The target is a YbjN domain-containing protein from Methanocorpusculum sp.

Target sequence: MTETDMERIITTIRRYFDRKLKYEHRFDEKNQVIYFSVNPPICELHFTGTMLTVTGEIIPAMGADEKNIREAALYLAHLNNYLKYGNLTINGEGCVAIVVHQNCRGMQDIPEEIIEDICQFMQATFFQFSGSIHDIILGFSDASAEIAQLKERENGQQE

Starting binder sequence: MSEPERIIERFKEQMKRAADKLSPLDLIYKVAIFLVRFGRRIAKKLGADEEVLELIDELEELVIEAYQKEKFKEKVSEADGDDEDEED

Co-folded model of the target and the binder:
């Protein structure tokens, strides 16, 4: 995969965003990052080697207590077992993100369907889990309680 | 001290630690989202009906949208200006 191939892929992504997103995107040419929003979340997109990495923010740095960060980490580990692709991450400051790594090795360009799927995944994952993740980070809940709540929804009404 | 009072006191302590590390925008978001999430949990515990919970969820969406709109402007401004100043 050449640098020209990466530039072509970035151009295709920017054209897709110009046509499909209601909100602005911005290309930071110096750092080779596209900032965009799927309202929510706000996202960043860049290459690391031949890997296209897309990150959507759920929790910014908020000064969360270390106990709450540990509880969120337990909850995210549980949730990651059920994600079809991508994953939820948390750092030592309690920032929580949705991350997708798209392998672009050998690609000359990228199908727009891949970008559409990533954007839909970002938006759906934020919508589904943001509330529970915020509650844990803010100290209103914990991993066990939120996992139990998910299991109740999955079971729904008895047969 | 009741559980709601303990939660509020812990939040105040978190705000003191965060005050010199977070931007004003991130601090405002922290307060706003705390109040929305706290209010939702209290309302649910008191047996609020679905309509009340939906109104709180709509308020949360507005808080998140407002924060993310302003945060996006900050990220775009940093990209254009390459500004190294600390965010206050």

All structures and outcomes here are computed predictions, and none rests on a binding measurement.

## Candidate 1

L22F/R41E is predicted to destabilize the complex greatly, so the starting design remains the running best. In the binder's loop, Phe22 keeps leucine's contacts with target Ala61 and Met62 and adds Gly63. On the binder's second helix, Arg41 forms a salt bridge with target Asp135 and lies against Phe140, whereas Glu41 only grazes that ring. An acid near Asp135, with little nonpolar contact to compensate, is the likelier liability.

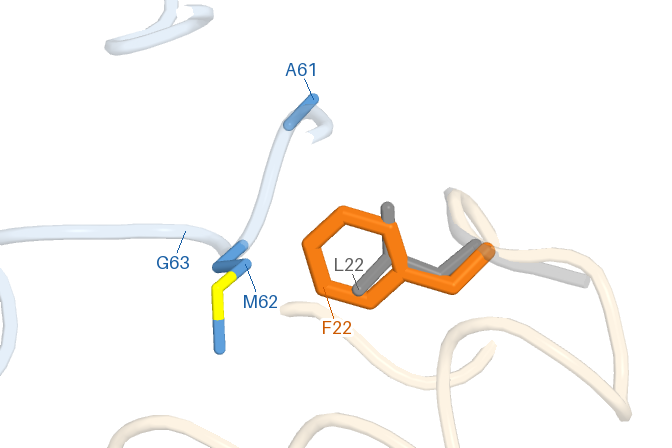
L22F beside target Ala61, Met62 and Gly63, with the old side chain in gray, the new one in orange and target residues in blue. Dashes in these pictures mark polar contacts in a single prediction; a bond that most other predictions lack is treated as absent in the text.

## Candidate 2

F72I/K75Y, on the binder's third helix, is expected to reduce affinity and is dropped. Phe72 spreads across target Glu24, His25, Tyr35, Phe36 and Ile42. The smaller Ile72 gives up Glu24 and His25, though it reaches Arg26. Tyr75 preserves lysine's contacts with target Tyr35 and Ile42 but cannot form its salt bridge to Glu44. Either loss could matter.

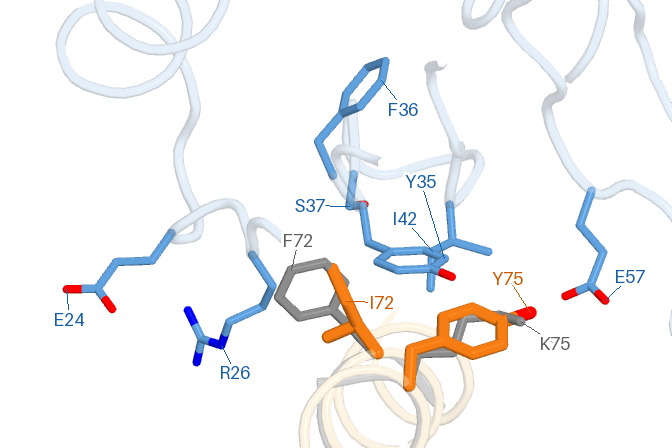
F72I and K75Y with target Glu24, Arg26, Tyr35, Phe36 and Ile42.

## Candidate 3

With L22V/A79F, predicted affinity is essentially unchanged, and the starting design stays. Binder Val22 touches target Ala61 and Met62 just as leucine does. Late in the third helix, Phe79 extends alanine's contact with target Asp28 to Phe27 and Tyr35. There is room for a ring here, but the extra contact brings no evident reward.

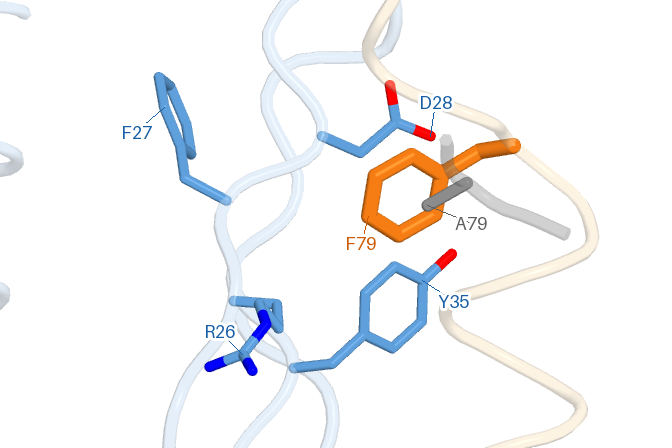
A79F near target Phe27, Asp28 and Tyr35.

## Candidate 4

Combining I33W/F38L/R41W is expected to reduce affinity sharply, and the set is discarded. All three sit on the binder's second helix. Trp33 still meets target His134, while Leu38 and Trp41 still meet Phe140. The salt bridge to target Asp135 disappears, as does binder Gln14's hydrogen bond to Asp65. The bulk of Trp33 may be hard to accommodate, but the contacts do not single out a cause.

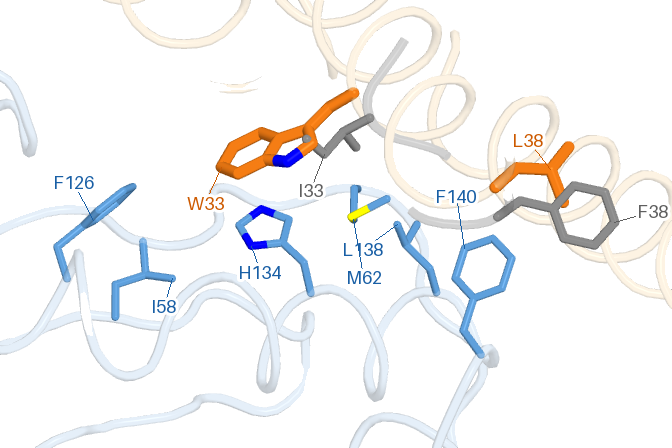
I33W and F38L with target Met62, His134, Leu138 and Phe140.

## Candidate 5

Q14R/R41H/E74R is predicted to destabilize the complex severely and is not kept. On the first helix, Arg14 trades glutamine's hydrogen bond to target Asp65 for one to the Leu138 backbone, and neighboring binder Arg17 loses its salt bridge to Asp65. Binder His41 touches target Phe140 without pairing with Asp135, while position 74 stays clear of the target. Two charge pairs thus vanish together, and a new one between binder Lys71 and target Glu57 apparently cannot offset the changes.

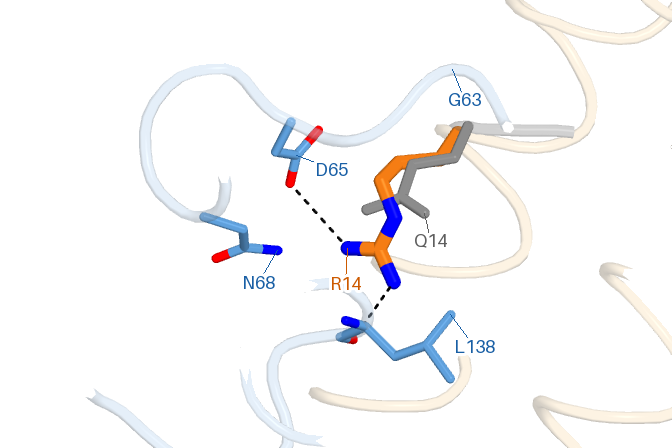
Q14R among target Gly63, Asp65, Asn68 and Leu138.

## Candidate 6

Y67L/A79S is expected to leave affinity about where it is, so the running best stands. In the third helix, Leu67 loses tyrosine's contact with target Pro60, and Ser79 only brushes Asp28. The binder also settles differently, bringing its Phe11 against target Leu138. Neither original side chain seems indispensable, although the repositioning may mask a cost.

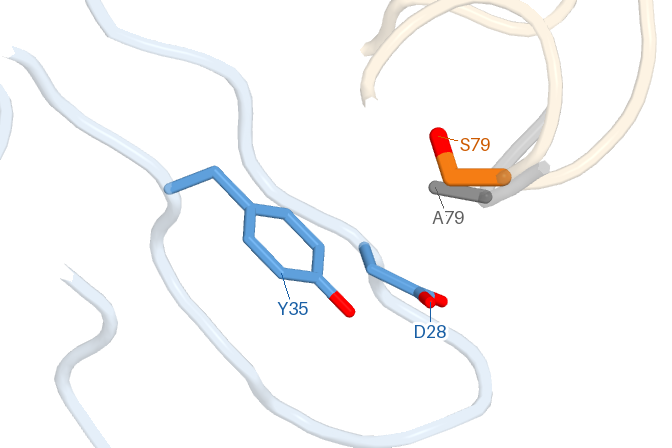
A79S beside target Asp28 and Tyr35.

## Candidate 7

The pair Q14F/E78R is expected to reduce affinity and is set aside. Binder Phe14 touches target Gly63 but lacks glutamine's hydrogen bond to Asp65. Position 78 makes no lasting contact as either residue. In this setting the ring may gain too little to replace the polar contact, though a longer-range effect of the charge reversal is also possible.

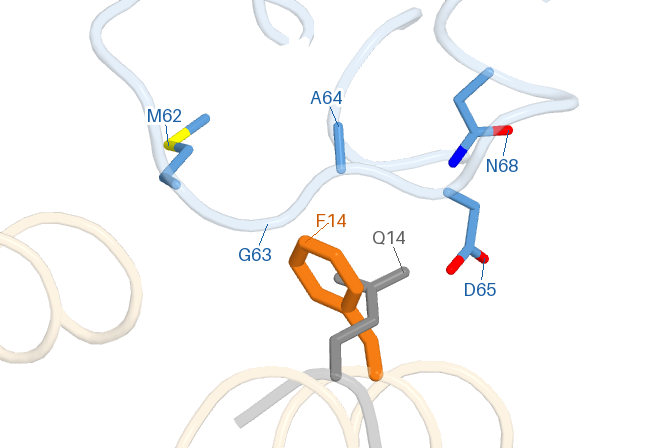
Q14F along the target loop from Met62 to Asp65.

## Candidate 8

K30L/R41W is predicted to stabilize the complex and becomes the running best. On the second helix, Leu30 keeps lysine's contact with target Met62 but not its hydrogen bond to that residue's backbone, which binder Gln14 now engages instead of Asp65. Trp41 rests against target Phe140, with no salt bridge to Asp135.

Nonpolar side chains plausibly suit these greasy partners, though neither mutation is tested alone. Because R41W also appears in candidate 4, the lost salt bridge is unlikely to explain that result by itself.

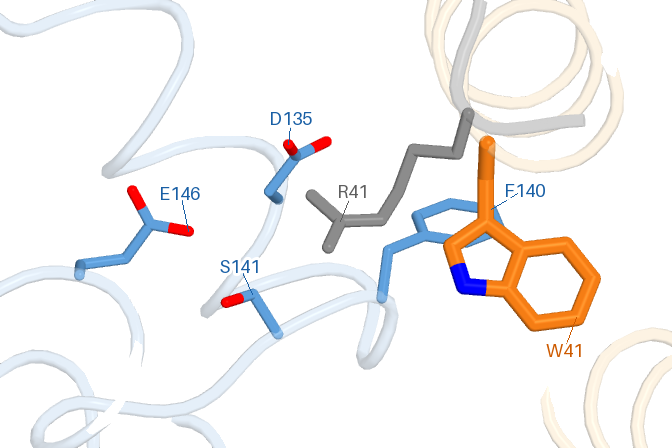
R41W with target Asp135, Phe140, Ser141 and Glu146.

## Candidate 9

For I7K/L30I/D82N, little change in affinity is predicted, and candidate 8 remains the running best. On the first helix, Lys7 retains contact with target Phe140 and adds a hydrogen bond to the Gly139 backbone. Binder Ile30 meets target Met62 as leucine does. Near the binder's end, Asn82 replaces an acid uncomfortably close to target Asp28 and hydrogen bonds to it. These attractive details yield no net gain, perhaps because water competes for such polar groups.

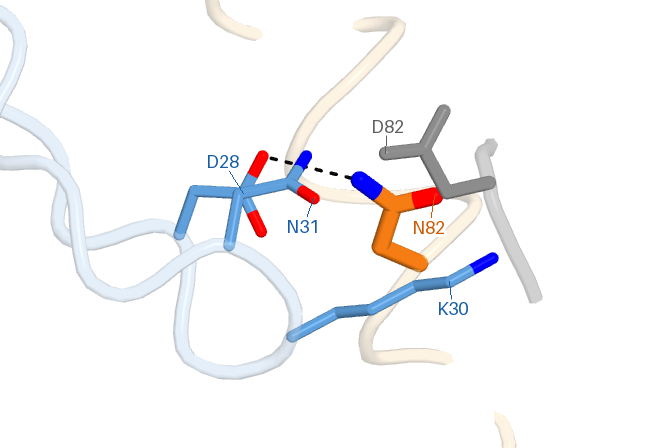
D82N near target Asp28, Lys30 and Asn31, with the old binder superimposed on the new pose.

## Candidate 10

K21Y/Q68E is predicted neither to stabilize nor to destabilize the complex appreciably, and is not adopted. In the binder's loop, Tyr21 gains a hydrogen bond to the target's Gly63 backbone. On the third helix, Glu68 preserves glutamine's fit against target Pro40, Pro41 and Ile42, including the hydrogen bond to the Ile42 backbone, and adds one to Ser37. Their nearly identical shapes probably make the two interchangeable.

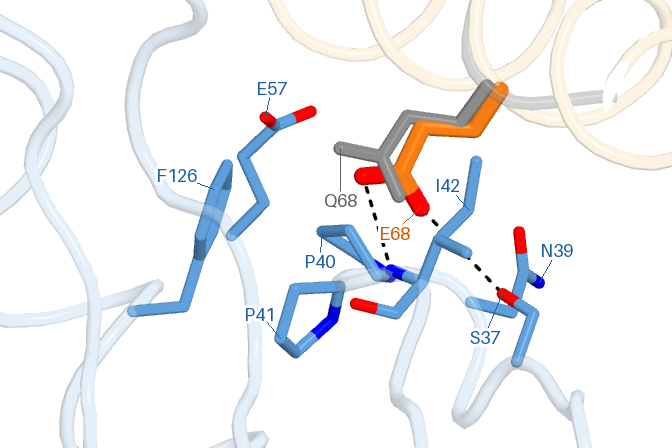
Q68E with target Ser37, Pro40, Pro41 and Ile42.

## Candidate 11

R17D/Q68R/D80Q is expected to reduce affinity, leaving candidate 8 in place. Binder Asp17 loses arginine's hydrogen bond to the target's Gly63 backbone. The long Arg68 bonds to target Ser37, Asn39 and the Pro40 backbone but abandons the Ile42 backbone, while binder Gln80 gains a contact with target Arg26. The new hydrogen bonds seem a poor exchange for the original ones, though the blame cannot be divided.

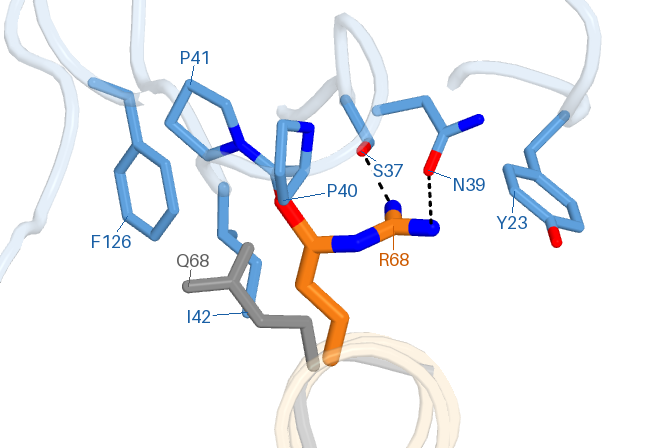
Q68R among target Ser37, Asn39, Pro40 and Ile42.

## Candidate 12

Q14M/F38L/E60N is expected to enhance affinity, and all three mutations join the running best. Binder Met14 gives up glutamine's hydrogen bond to the target's Met62 backbone and nestles among Ala61, Ala64 and Leu138. Nearby, binder Phe11 also reaches target Leu138. Leu38 keeps the binder's contact with target Phe140, and position 60 on the third helix remains off the interface.

A flexible, nonpolar methionine filling this hydrophobic patch is the most plausible explanation, but its effect is not isolated. The presence of Leu38 here also points suspicion for candidate 4 toward Trp33.

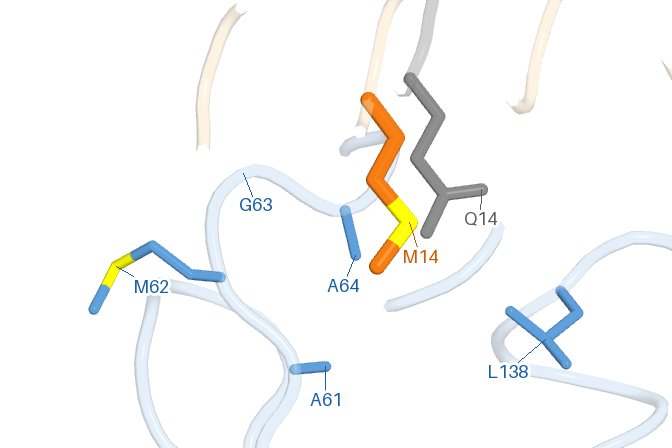
Q14M among target Ala61, Met62, Gly63, Ala64 and Leu138.

## Candidate 13

Adding M14F/Q68E/D82I leaves predicted affinity much the same, so candidate 12 stays the running best. Binder Phe14 keeps target Ala61 and Ala64 and exchanges Leu138 for Gly63. Given candidate 7, tolerance of this ring seems to depend on its surroundings. Glu68 again adds a hydrogen bond to target Ser37. Binder Ile82 removes both the acid near target Asp28 and a hydrogen bond to Asn31, changes that may cancel.

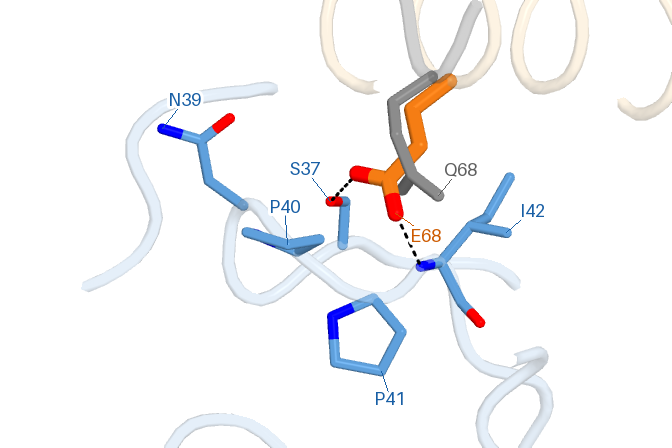
Q68E beside target Ser37, Asn39, Pro40, Pro41 and Ile42.

## Candidate 14

R37D/I64M/Y67F is predicted to destabilize the complex strongly and is rejected. From the second helix, Arg37 lies along target Gly131, His134 and Phe140 and forms a salt bridge with Asp135. Asp37 retains only the Phe140 contact and puts a negative charge beside Asp135, probably the main penalty. Binder Met64 keeps target Phe126 while trading Pro40 for His134, and Phe67 lacks the hydroxyl through which tyrosine bonds to target Glu57.

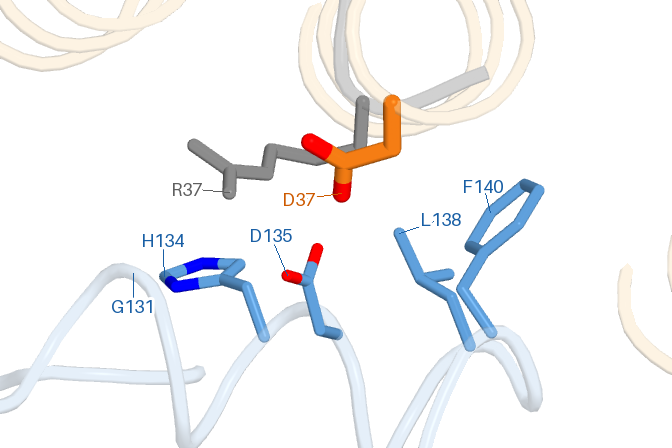
R37D with target Gly131, His134, Asp135, Leu138 and Phe140.

## Candidate 15

L22Y/R37I/F72Y is expected to reduce affinity substantially, and the running best is unchanged. Binder Tyr22 adds target Ala61 to its Met62 contact. Ile37 still touches target His134 and Phe140 but cannot pair with Asp135. Binder Tyr72 hydrogen bonds to the backbone of target Glu24 and Tyr35, while losing contact with His25. Together with candidate 14, this suggests that position 37 needs its positive charge, although the hydroxyl at 72 could also carry a cost.

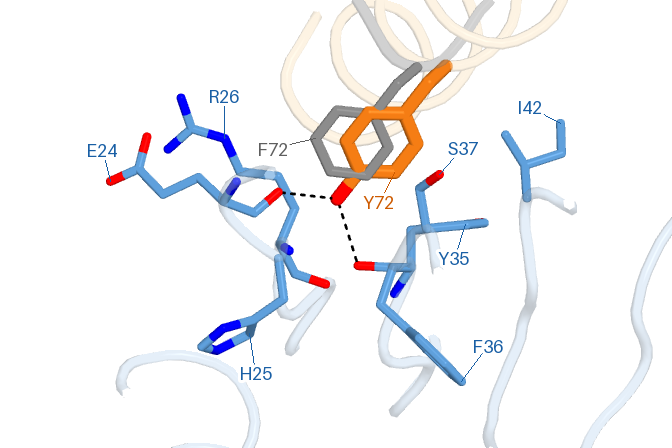
F72Y with target Glu24, His25, Tyr35, Phe36 and Ile42.

## Candidate 16

Y29F/D83E is expected to have no appreciable effect on affinity and is not carried forward. On the second helix, Phe29 stays against target Pro60 but loses tyrosine's hydrogen bond to His134, from which binder Ile33 and Arg37 also withdraw. Position 83 has no persistent partner either way. The hydroxyl at 29 therefore looks optional.

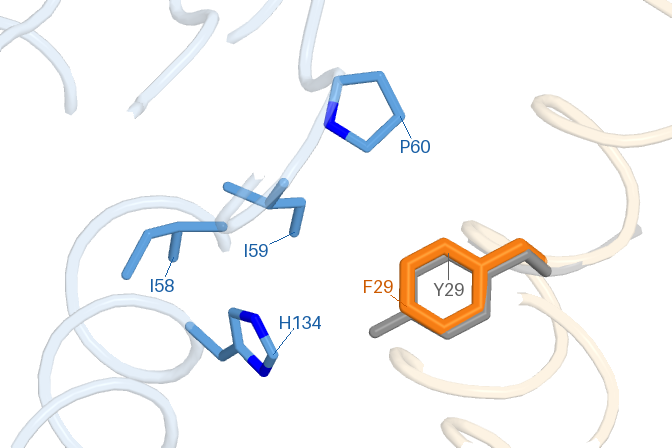
Y29F near target Ile58, Ile59, Pro60 and His134.

## Candidate 17

Together, Y67I/Q68L are predicted to destabilize the complex, so neither is retained. Binder Ile67 loses the hydrogen bond to target Glu57. Leu68 still touches target Ile42 but cannot bond to its backbone, and no longer reaches Pro40 or Pro41. Since candidate 6 tolerates an aliphatic residue at 67, the loss at 68 is the likelier cause.

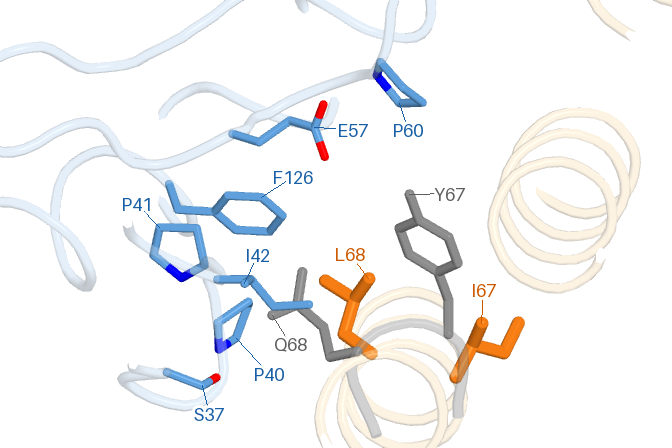
Q68L and Y67I with target Pro40, Pro41, Ile42, Glu57 and Pro60.

## Candidate 18

L38V/Q68V/F72I is expected to reduce affinity drastically and is discarded. Binder Val38 maintains contact with target Phe140. Val68 loses the hydrogen bond to the target's Ile42 backbone, and Ile72 leaves Glu24, His25 and Tyr35. Both now touch target Tyr23, while binder Asp80 loses its salt bridge to Arg26. Shortening these two side chains on the third helix probably loosens its fit against the target's strands.

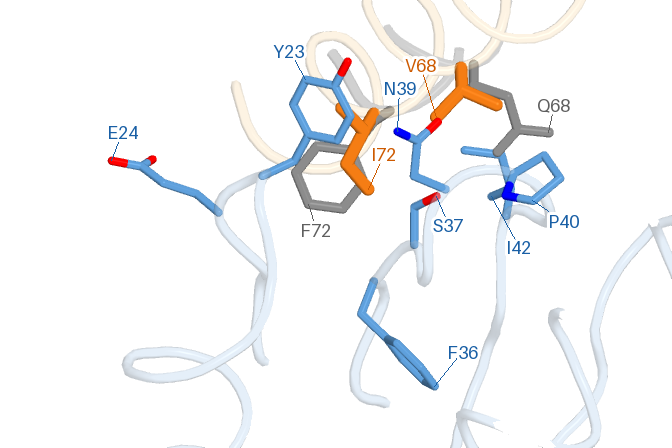
F72I and Q68V with target Tyr23, Glu24, Phe36, Pro40 and Ile42.

## The final design and what the target wants

The best design overall is candidate 12. It carries Q14M/K30L/F38L/R41W/E60N and is expected to enhance affinity over the starting design, with a confidently modelled interface.

Final binder sequence: MSEPERIIERFKEMMKRAADKLSPLDLIYLVAIFLVRLGRWIAKKLGADEEVLELIDELNELVIEAYQKEKFKEKVSEADGDDEDEED

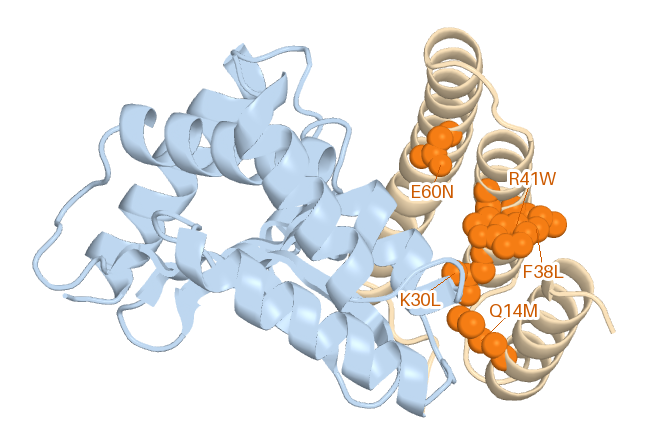
The final complex, with the target in pale blue, the binder in pale orange and side chains that differ from the start as orange spheres.

The predictions favor nonpolar coverage of the target's Ile59 to Ala64 stretch and of Leu138 and Phe140. Binder Met14 spans Ala61, Ala64 and Leu138, leucine or isoleucine suits position 30, and Phe34, Leu38 and Trp41 gather around Phe140. The gains come from grouped mutations, so individual contributions remain uncertain.

They also favor keeping binder Arg37 paired with target Asp135, glutamine or glutamate at 68 to bond with the target's Ile42 backbone, and phenylalanine at 72 against target Tyr35 and Phe36. Every candidate that departs from these choices fares worse, though always with other mutations present. Binder Lys75, paired with target Glu44, is worth keeping on thinner evidence.

The changes to avoid, by these predictions, are acids at binder positions 37 or 41, aliphatic residues at 68 or 72, and possibly tryptophan at 33. Binder positions 7, 21, 79, 82 and 83 appear permissive, and extra contacts there bring no predicted gain in affinity.